Designing an antibody against a HicB family antitoxin

Our target is a type II toxin-antitoxin system HicB family antitoxin from a Chloroflexota bacterium: MMEYKGYIAETEYDDIAKVYCGSVTNTAPCPIAIFHADHPEDMMREFQVSVDEYLDWCAEDGVEPVRPHTHTA

We start from this antibody Fv, numbered sequentially along each chain: VH: EVQLVESGGALVQPGRSLRLSCAASGFTVSSYDMHWVRQAPGKGLEWVSGISSRRGRTGYADSVKGRFTISRDNAKNSLYLQVNSLRAEDTALYYCVKYRIIPSEDTPQSYASIYWGQGTLVTVSS VL: DIVMTQFPLSLPVTPGEPASISCRSSQSENSEILSLLLDWYLQKPGQSPQLLIYLASFRASGVPDRFSGSGSGTDFTLKISRVEAEDVGVYYCMQTFPSRTFGQGTRLEIK

Backbone model:
Amino acid sequence: MMEYKGYIAETEYDDIAKVYCGSVTNTAPCPIAIFHADHPEDMMREFQVSVDEYLDWCAEDGVEPVRPHTHTA
Amino acid sequence: EVQLVESGGALVQPGRSLRLSCAASGFTVSSYDMHWVRQAPGKGLEWVSGISSRRGRTGYADSVKGRFTISRDNAKNSLYLQVNSLRAEDTALYYCVKYRIIPSEDTPQSYASIYWGQGTLVTVSS
Amino acid sequence: DIVMTQFPLSLPVTPGEPASISCRSSQSENSEILSLLLDWYLQKPGQSPQLLIYLASFRASGVPDRFSGSGSGTDFTLKISRVEAEDVGVYYCMQTFPSRTFGQGTRLEIK
């Protein structure tokens, strides 16, 4: 589980596709980002880049980004 | 407004080369995933090549690897496809595609920002 | 190489009736994340393709709610609850990762 700018991502390895993949899980109903990398050490960078790209796209198109949903714990 | 205008398609002999261009307006090309998709006359769609937004990672269909090169020019806000060693099976209408899906708080459905140009026709014939 | 197979290839439909188009991947991904990376497009006569569905089941903005997508892994379905005349065209599924592969297309026609 990774966190960046309040967004939380979960990751897994797909041994058919031979790739690490991740998705943002606290923006239901739709993940704001899905990302992948060949190596596990690259996954945090891919996550951060994907979130930053999403926020930049929202700003460029004048669209309000989905806020990260908070967990009560 | 988003516009994608392809050019550079022509009638050429096998073995020749062309440079296809896509002039973009209404958005910054380097900020988005950009793709070339082709459609042979009377046939279906085939993805050809793509270049990712920030990292500029490129990808190619197996049928064009080693012959085609995707690139972009940020100063001209343009996407290019260099198509070398052309074959008859490369005959197609070549589309430039902007790809992005943006989930939004303000919209019950996600905003899909996917735009296709009109295409530029490449015909490879002896 | 992944092959996306659509069926039927030709689909004549009476207006007002439902339609169903299937798309099958030749390879099943193991991850839940990758198993949903599928788009559906409509190419109306004389037009460039337009997105209908992404992530297997989410409608793109402006797409009527009579369109729905379902499935994961190897088997995906696009349904139209009541076909209208404007729905005529060729429907394509496309896997977006690990490969970007279109199905061969399904031609929907009014009979």

All structures and binding changes here are computed predictions, not observations.

Step 1. We begin with heavy-chain Ile102Ser, Ser104Gly and Asp106Asn plus light-chain Phe97Leu, and predicted affinity falls. In CDR-H3, Ile102 lies against the target's Tyr54, Trp57 and Asp61, whereas serine only grazes the two rings. Gly104 gives up a hydrogen bond to the backbone of target Glu64, Asn106 leaves that residue too, and Leu97 keeps target His36 but loses Val19. Reduced nonpolar contact is a likely cause, though we cannot single out one mutation.

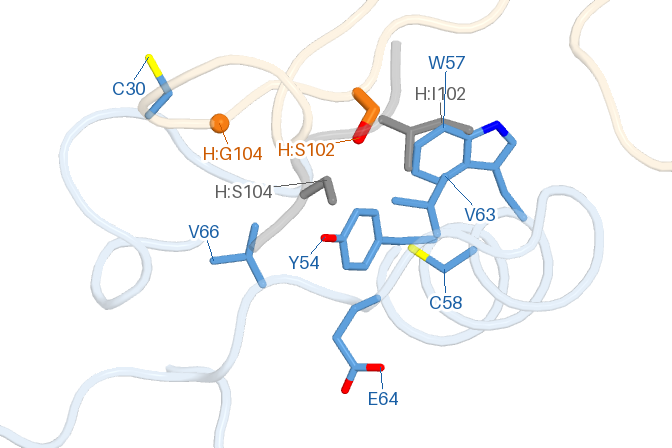
Heavy-chain Ile102Ser and Ser104Gly near target Tyr54, Trp57 and Glu64, with old side chains gray, new ones orange and target residues blue. Each close-up shows one of several predicted models, with close polar atoms joined by dashes; the text counts only contacts that most of the models share.

Step 2. Heavy-chain Tyr32Arg, together with light-chain Glu32Ile, Leu34Lys and Phe58Ala, is expected to hurt. Arg32 forms salt bridges with target Glu60 and Asp61 but loses the tyrosine's contact with Trp57, while Ile32 adds contacts around target Glu12. Meanwhile, Lys34 abandons target Asp14 and Cys21, and Ala58 no longer reaches Pro29 and Cys30. The new charge pairs apparently cannot make up for what the set removes.

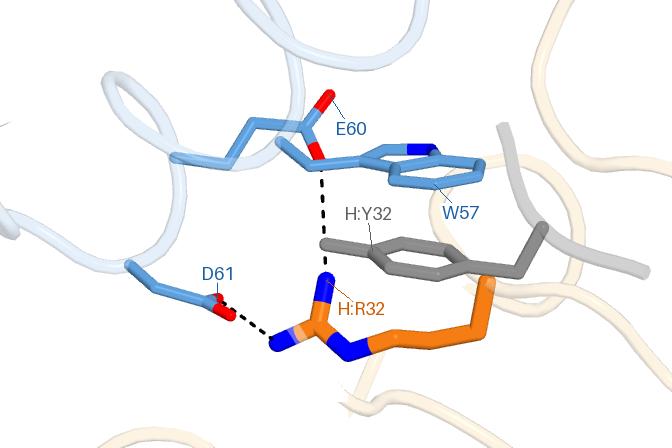
Heavy-chain Tyr32Arg beside target Trp57, Glu60 and Asp61.

Step 3. With heavy-chain Pro103Phe, Tyr111Gln and Ser113Thr and light-chain Ile33Lys, computed binding goes down. Pro103 nestles among target Cys30, Ile32 and Tyr54; phenylalanine keeps the backbone hydrogen bond to Tyr54 but fits closely only against Cys30. Ile33, in CDR-L1, covers target Glu12, Cys21, Gly22 and Ser23, a surface that lysine merely skims. Heavy-chain positions 111 and 113 are marginal before and after, so I suspect the disturbed nonpolar contacts.

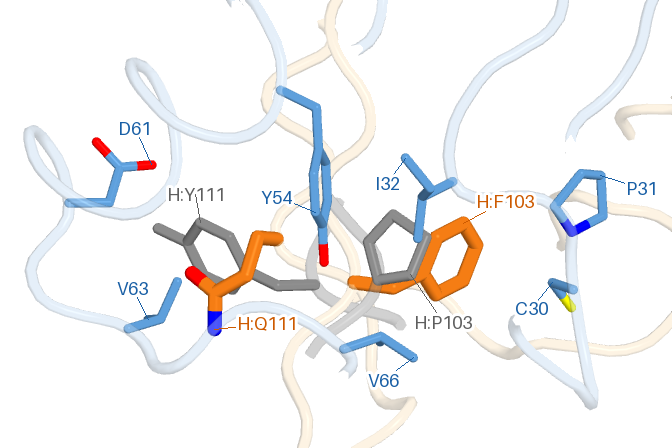
Heavy-chain Pro103Phe and Tyr111Gln with target Cys30, Ile32, Tyr54 and Val63.

Step 4. Heavy-chain Ser104His alone leaves predicted affinity about the same. Histidine trades serine's hydrogen bond to the backbone of target Glu64 for contact with Val66, and the neighboring Pro103 and Glu105 each lose a backbone hydrogen bond. The exchange may roughly balance, and we keep serine.

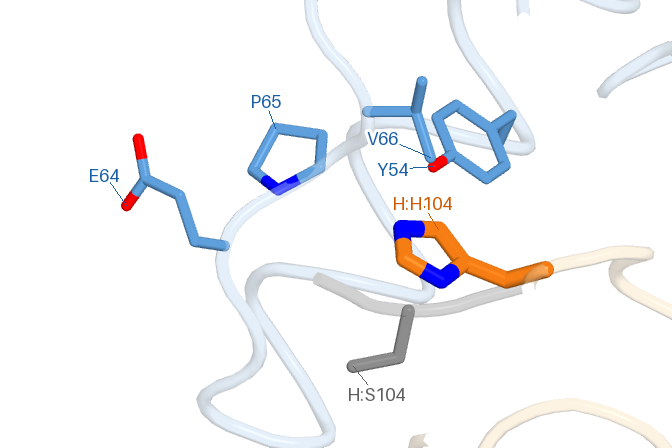
Heavy-chain Ser104His near target Glu64 and Val66, with the old binder overlaid on the new pose.

Step 5. Next come heavy-chain Arg100His and Glu105Trp with light-chain Gln27Leu and Ser31His, giving a predicted loss. His100 still touches target Trp57 but lacks arginine's salt bridge to Asp61. Trp105 reaches target Thr27 and Ala28, at the cost of hydrogen bonds to the backbone of Glu64 and Arg67. In the light chain, His31 retains target Asp14 but loses Glu12, and Leu27 loosens from Ile16. The added bulk seems a poor substitute for these polar links.

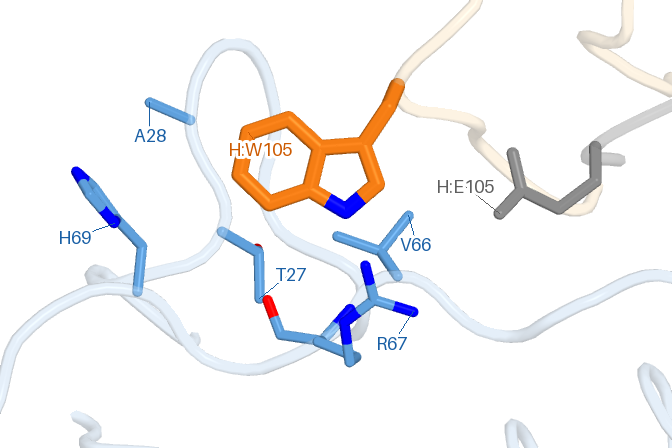
Heavy-chain Glu105Trp among target Thr27, Ala28, Val66 and Arg67, with the old binder overlaid on the new pose.

Step 6. Light-chain Phe58Glu makes no real difference to computed binding. This CDR-L2 ring rests on target Pro29 and Cys30, and glutamate holds only Cys30. An aromatic seems dispensable here, which hints that the loss in step 2 involves more than removing this ring. The baseline stands.

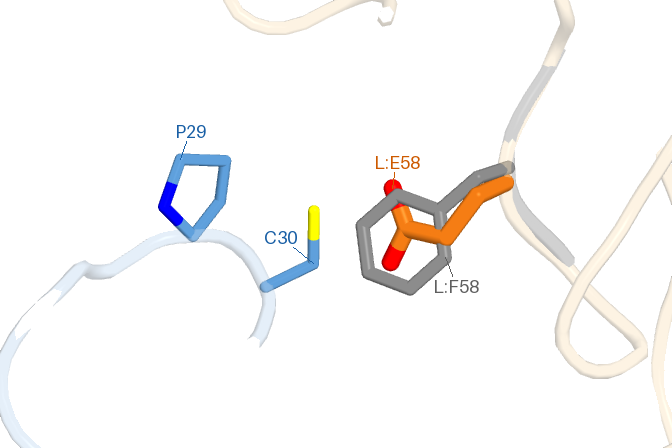
Light-chain Phe58Glu next to target Pro29 and Cys30.

Step 7. After light-chain Ser31Gln, predicted affinity holds steady. Serine hydrogen-bonds to target Glu12 and Asp14. The longer glutamine keeps the backbone bond to Asp14, adds one to the backbone of Tyr13 and reaches Cys21, but light-chain Glu32 and Ile33 lose their backbone bonds to Glu12. These changes may cancel, and serine stays.

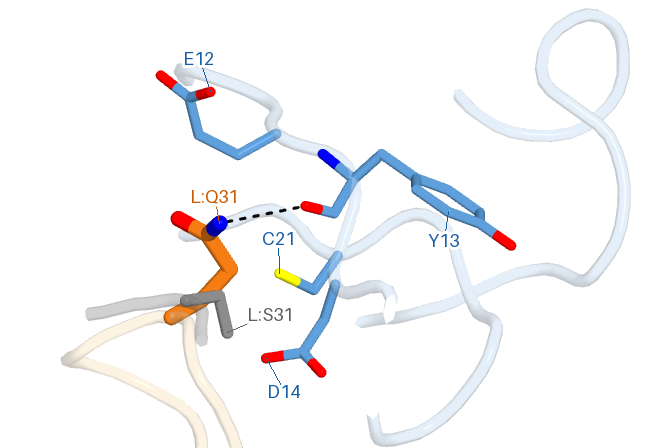
Light-chain Ser31Gln with target Glu12, Tyr13, Asp14 and Cys21.

Step 8. Heavy-chain Tyr111Asp is predicted to be neutral. The tyrosine only brushes target Asp61, and aspartate only brushes Val63. With so little contact, even a drastic change in chemistry probably matters little. Our baseline is still the starting design.

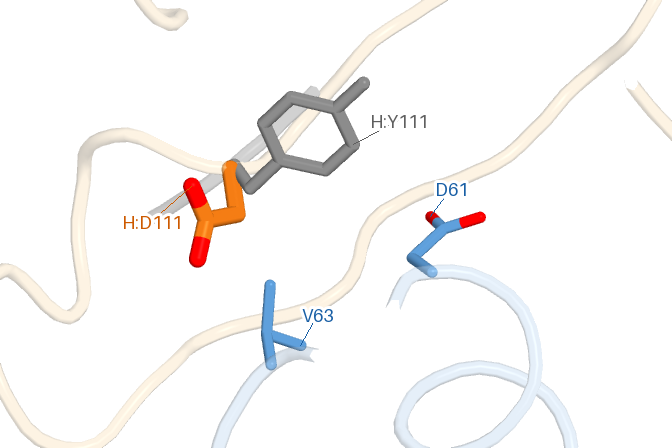
Heavy-chain Tyr111Asp near target Asp61 and Val63.

Step 9. Now we combine heavy-chain Thr28Asn, Ser31Thr, Ile102Leu and Ile114Phe, and predicted affinity rises. Leu102 keeps isoleucine's partners on the target helix and also reaches Cys58, suggesting that its branching fits this surface better. In CDR-H1, Thr31 adds a hydrogen bond to target Glu60, and Asn28 preserves a backbone bond to the same residue. Position 114 has no lasting target contact either way. The credit belongs to the set, which becomes our baseline.

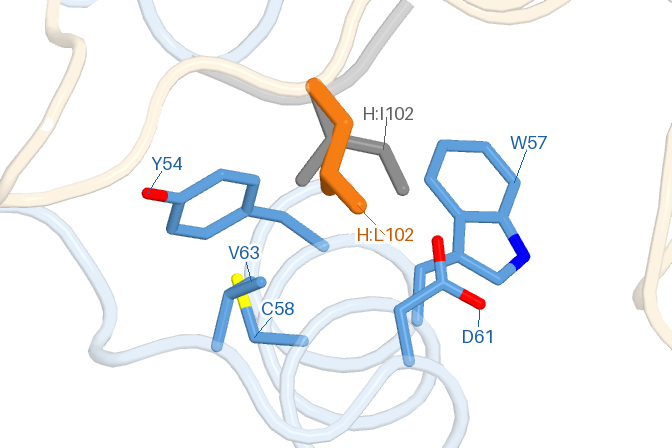
Heavy-chain Ile102Leu against target Tyr54, Trp57, Cys58, Asp61 and Val63.

Step 10. Heavy-chain Val29Phe and Ala112Val, with light-chain Ser28Asn and Glu32Lys, bring a predicted gain. Glu32 places a negative charge near target Glu12; lysine removes that likely repulsion and keeps the backbone hydrogen bond. Light-chain position 28 still just grazes target Ile16. The heavy-chain mutations do not touch the target but might reshape their loops, since heavy-chain Asn28 gains a side-chain hydrogen bond to Glu60. No single cause is isolated, and all four carry forward.

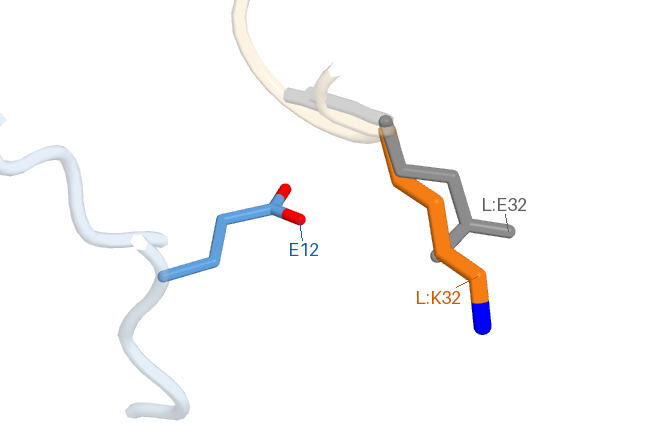
Light-chain Glu32Lys beside target Glu12.

Step 11. Predicted affinity is lower when we add heavy-chain Arg55Tyr, Ser110Asn and Tyr111Asp and light-chain Phe58Asn. In CDR-H2, Arg55 forms salt bridges with target Glu46 and Glu53 and hydrogen-bonds to Ser50; tyrosine keeps only the contact with Val49. Asn110, Asp111 and Asn58 all sit clear of the target. Losing the positive charge is a plausible culprit. But Tyr111 leans on target Asp61 and Val63 in this baseline, so replacing it may cost more than in step 8.

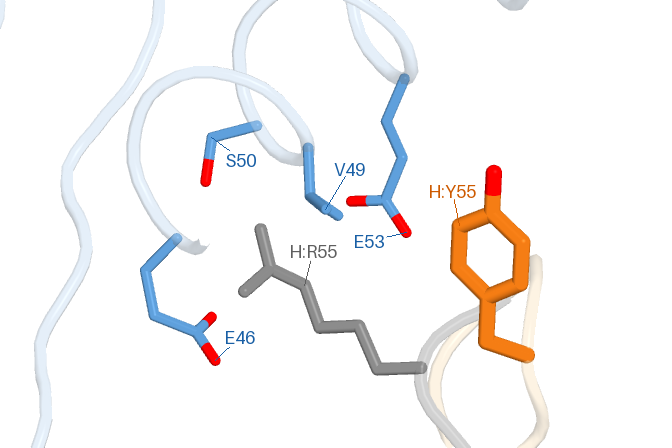
Heavy-chain Arg55Tyr facing target Glu46, Val49, Ser50 and Glu53.

Step 12. Heavy-chain Ser110Leu, on its own, is expected to help. Both side chains make only glancing contact with target Cys30, and the one new feature, heavy-chain Asp33 approaching target Glu53, pairs like charges. The contacts do not explain this gain. Leu110 joins the baseline.

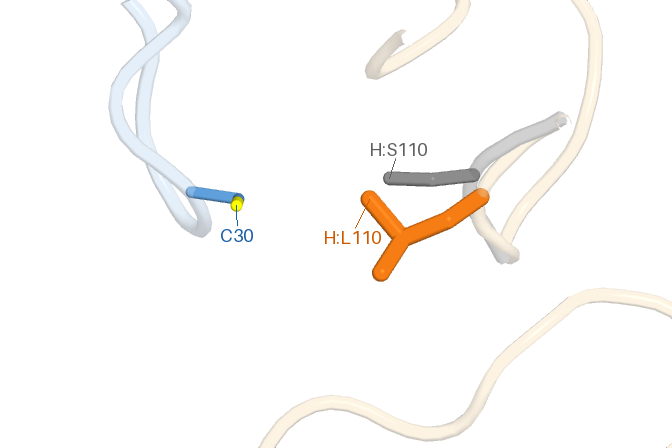
Heavy-chain Ser110Leu near target Cys30.

Step 13. For heavy-chain Asp106Asn, Tyr111Phe and Ser113Phe with light-chain Phe97Leu, we get a large predicted loss. Asn106 removes a negative charge near target Glu64 but also most of the contact with it. Phe111 keeps target Val63 and loses Asp61, which Phe113 hardly reaches, and Leu97 again lets go of Val19. Heavy-chain Arg100 also loses a salt bridge to target Glu60. Asp106Asn and Phe97Leu both appear in step 1 too, making them suspects, though neither is tested alone.

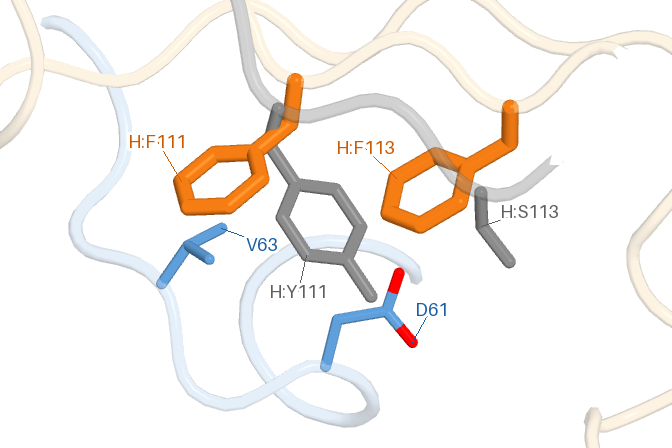
Heavy-chain Tyr111Phe and Ser113Phe near target Asp61 and Val63.

Step 14. Heavy-chain Ser53Arg and Pro103Lys plus light-chain Tyr54Leu and Leu55Tyr send computed binding sharply down. Arg53 gains a salt bridge to target Glu53, but heavy-chain Arg54 loses its own to Asp56. Lys103 reaches target Pro29 and Val66 while giving up proline's close fit with Ile32 and Tyr54. In the light chain, Leu54 loses target Cys30 and Tyr55 loses Pro31. As in step 3, disturbing this nonpolar patch may outweigh anything added.

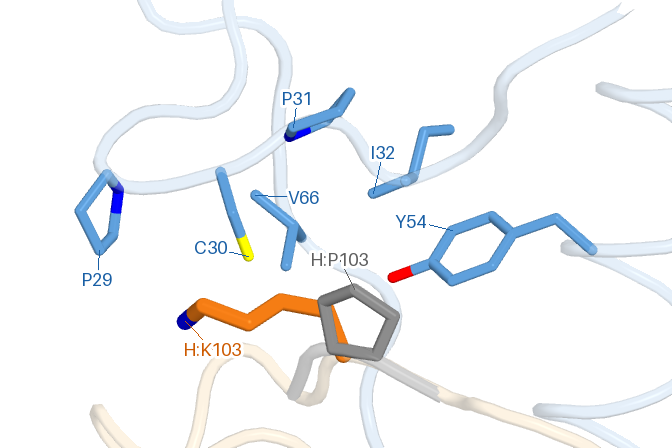
Heavy-chain Pro103Lys among target Pro29, Cys30, Ile32, Tyr54 and Val66.

Step 15. With light-chain Leu37Val alone, predicted affinity falls. Leucine sits against target Ile34, and valine, one carbon shorter, scarcely reaches it. Light-chain Gln27 and Glu29 also lose contact with target Ile16 and Asp14. This hydrophobic contact appears to need leucine's reach, so we keep it.

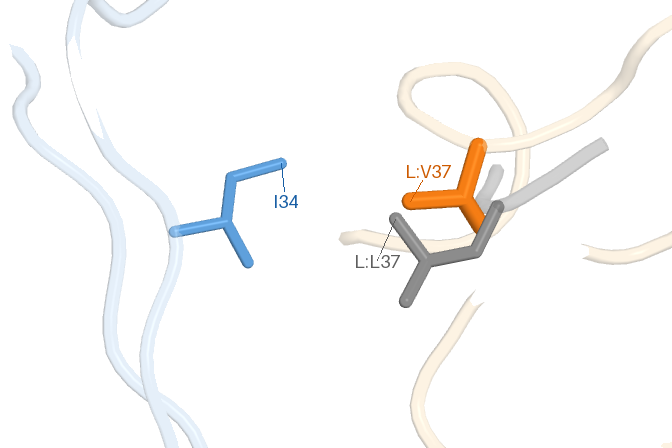
Light-chain Leu37Val beside target Ile34.

Step 16. We try heavy-chain Leu102Ser, Ser104Gly and Asp106Asn with light-chain Asn30Asp, and predicted affinity is much lower. Leu102 spans target Tyr54, Trp57, Cys58, Asp61 and Val63, and serine holds none of them. Gly104 and Asn106 also lose touch with the target. Asp30 gains a backbone hydrogen bond to target Asp14 and contact with Ile16, but puts a negative charge beside Asp14 and Asp15. Echoing step 1, stripping CDR-H3 of contacts probably hurts, here with possible repulsion added.

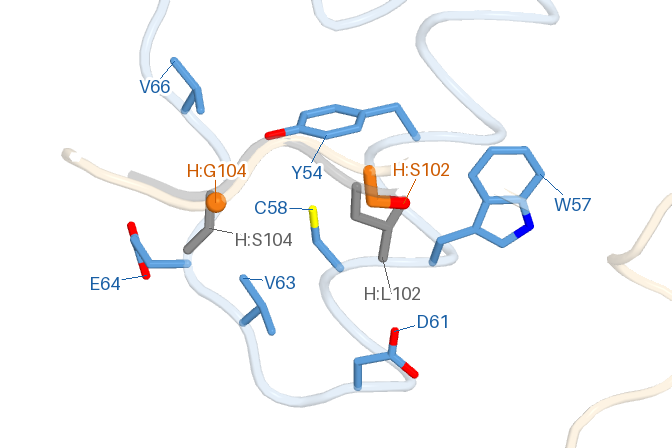
Heavy-chain Leu102Ser and Ser104Gly with target Tyr54, Trp57, Cys58, Val63 and Glu64.

The best design is the baseline from step 12, combining the mutations of steps 9, 10 and 12. Its modelled interface is confident, and its predicted affinity is far higher than at the start: VH: EVQLVESGGALVQPGRSLRLSCAASGFNFSTYDMHWVRQAPGKGLEWVSGISSRRGRTGYADSVKGRFTISRDNAKNSLYLQVNSLRAEDTALYYCVKYRILPSEDTPQLYVSFYWGQGTLVTVSS VL: DIVMTQFPLSLPVTPGEPASISCRSSQNENSKILSLLLDWYLQKPGQSPQLLIYLASFRASGVPDRFSGSGSGTDFTLKISRVEAEDVGVYYCMQTFPSRTFGQGTRLEIK

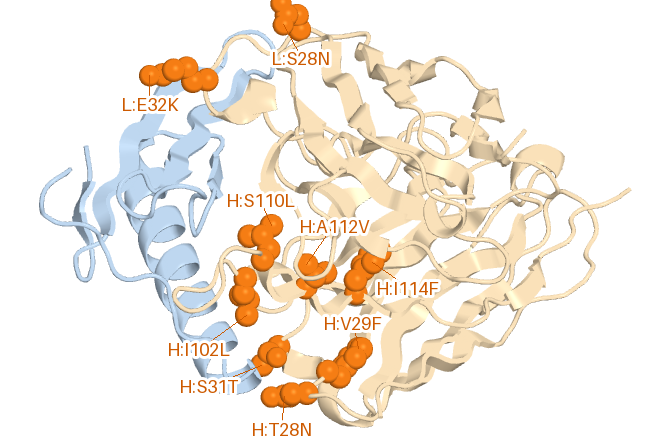
The final complex, target in pale blue and binder in pale orange, with side chains that differ from the start as orange spheres.

So what does this target want? The predictions favor close-fitting nonpolar side chains in CDR-H3: leucine at heavy-chain 102 against target Tyr54 and Trp57, and proline at 103 against Cys30 and Ile32. They favor hydrophobic light-chain residues too, with Ile33 and Leu34 around target Cys21, Phe97 on Val19 and His36, and Leu37 on Ile34. Only the last of these is tested alone, as is the unexplained preference for leucine at heavy-chain 110.

For the target's acidic residues, the predictions favor positive charges and hydrogen-bond donors: heavy-chain Arg54, Arg55 and Arg57 toward Glu46, Glu53 and Asp56, heavy-chain Asn28, Thr31 and Arg100 toward Glu60 and Asp61, and light-chain Lys32 near Glu12. Heavy-chain Glu105 also holds the target's backbone at Glu64 and Arg67. Heavy-chain 104 and light-chain 31 and 58 each tolerate a substitution. What the predictions discourage is shortening the hydrophobic anchors, replacing them with lysine, or gaining salt bridges at the expense of close nonpolar contact.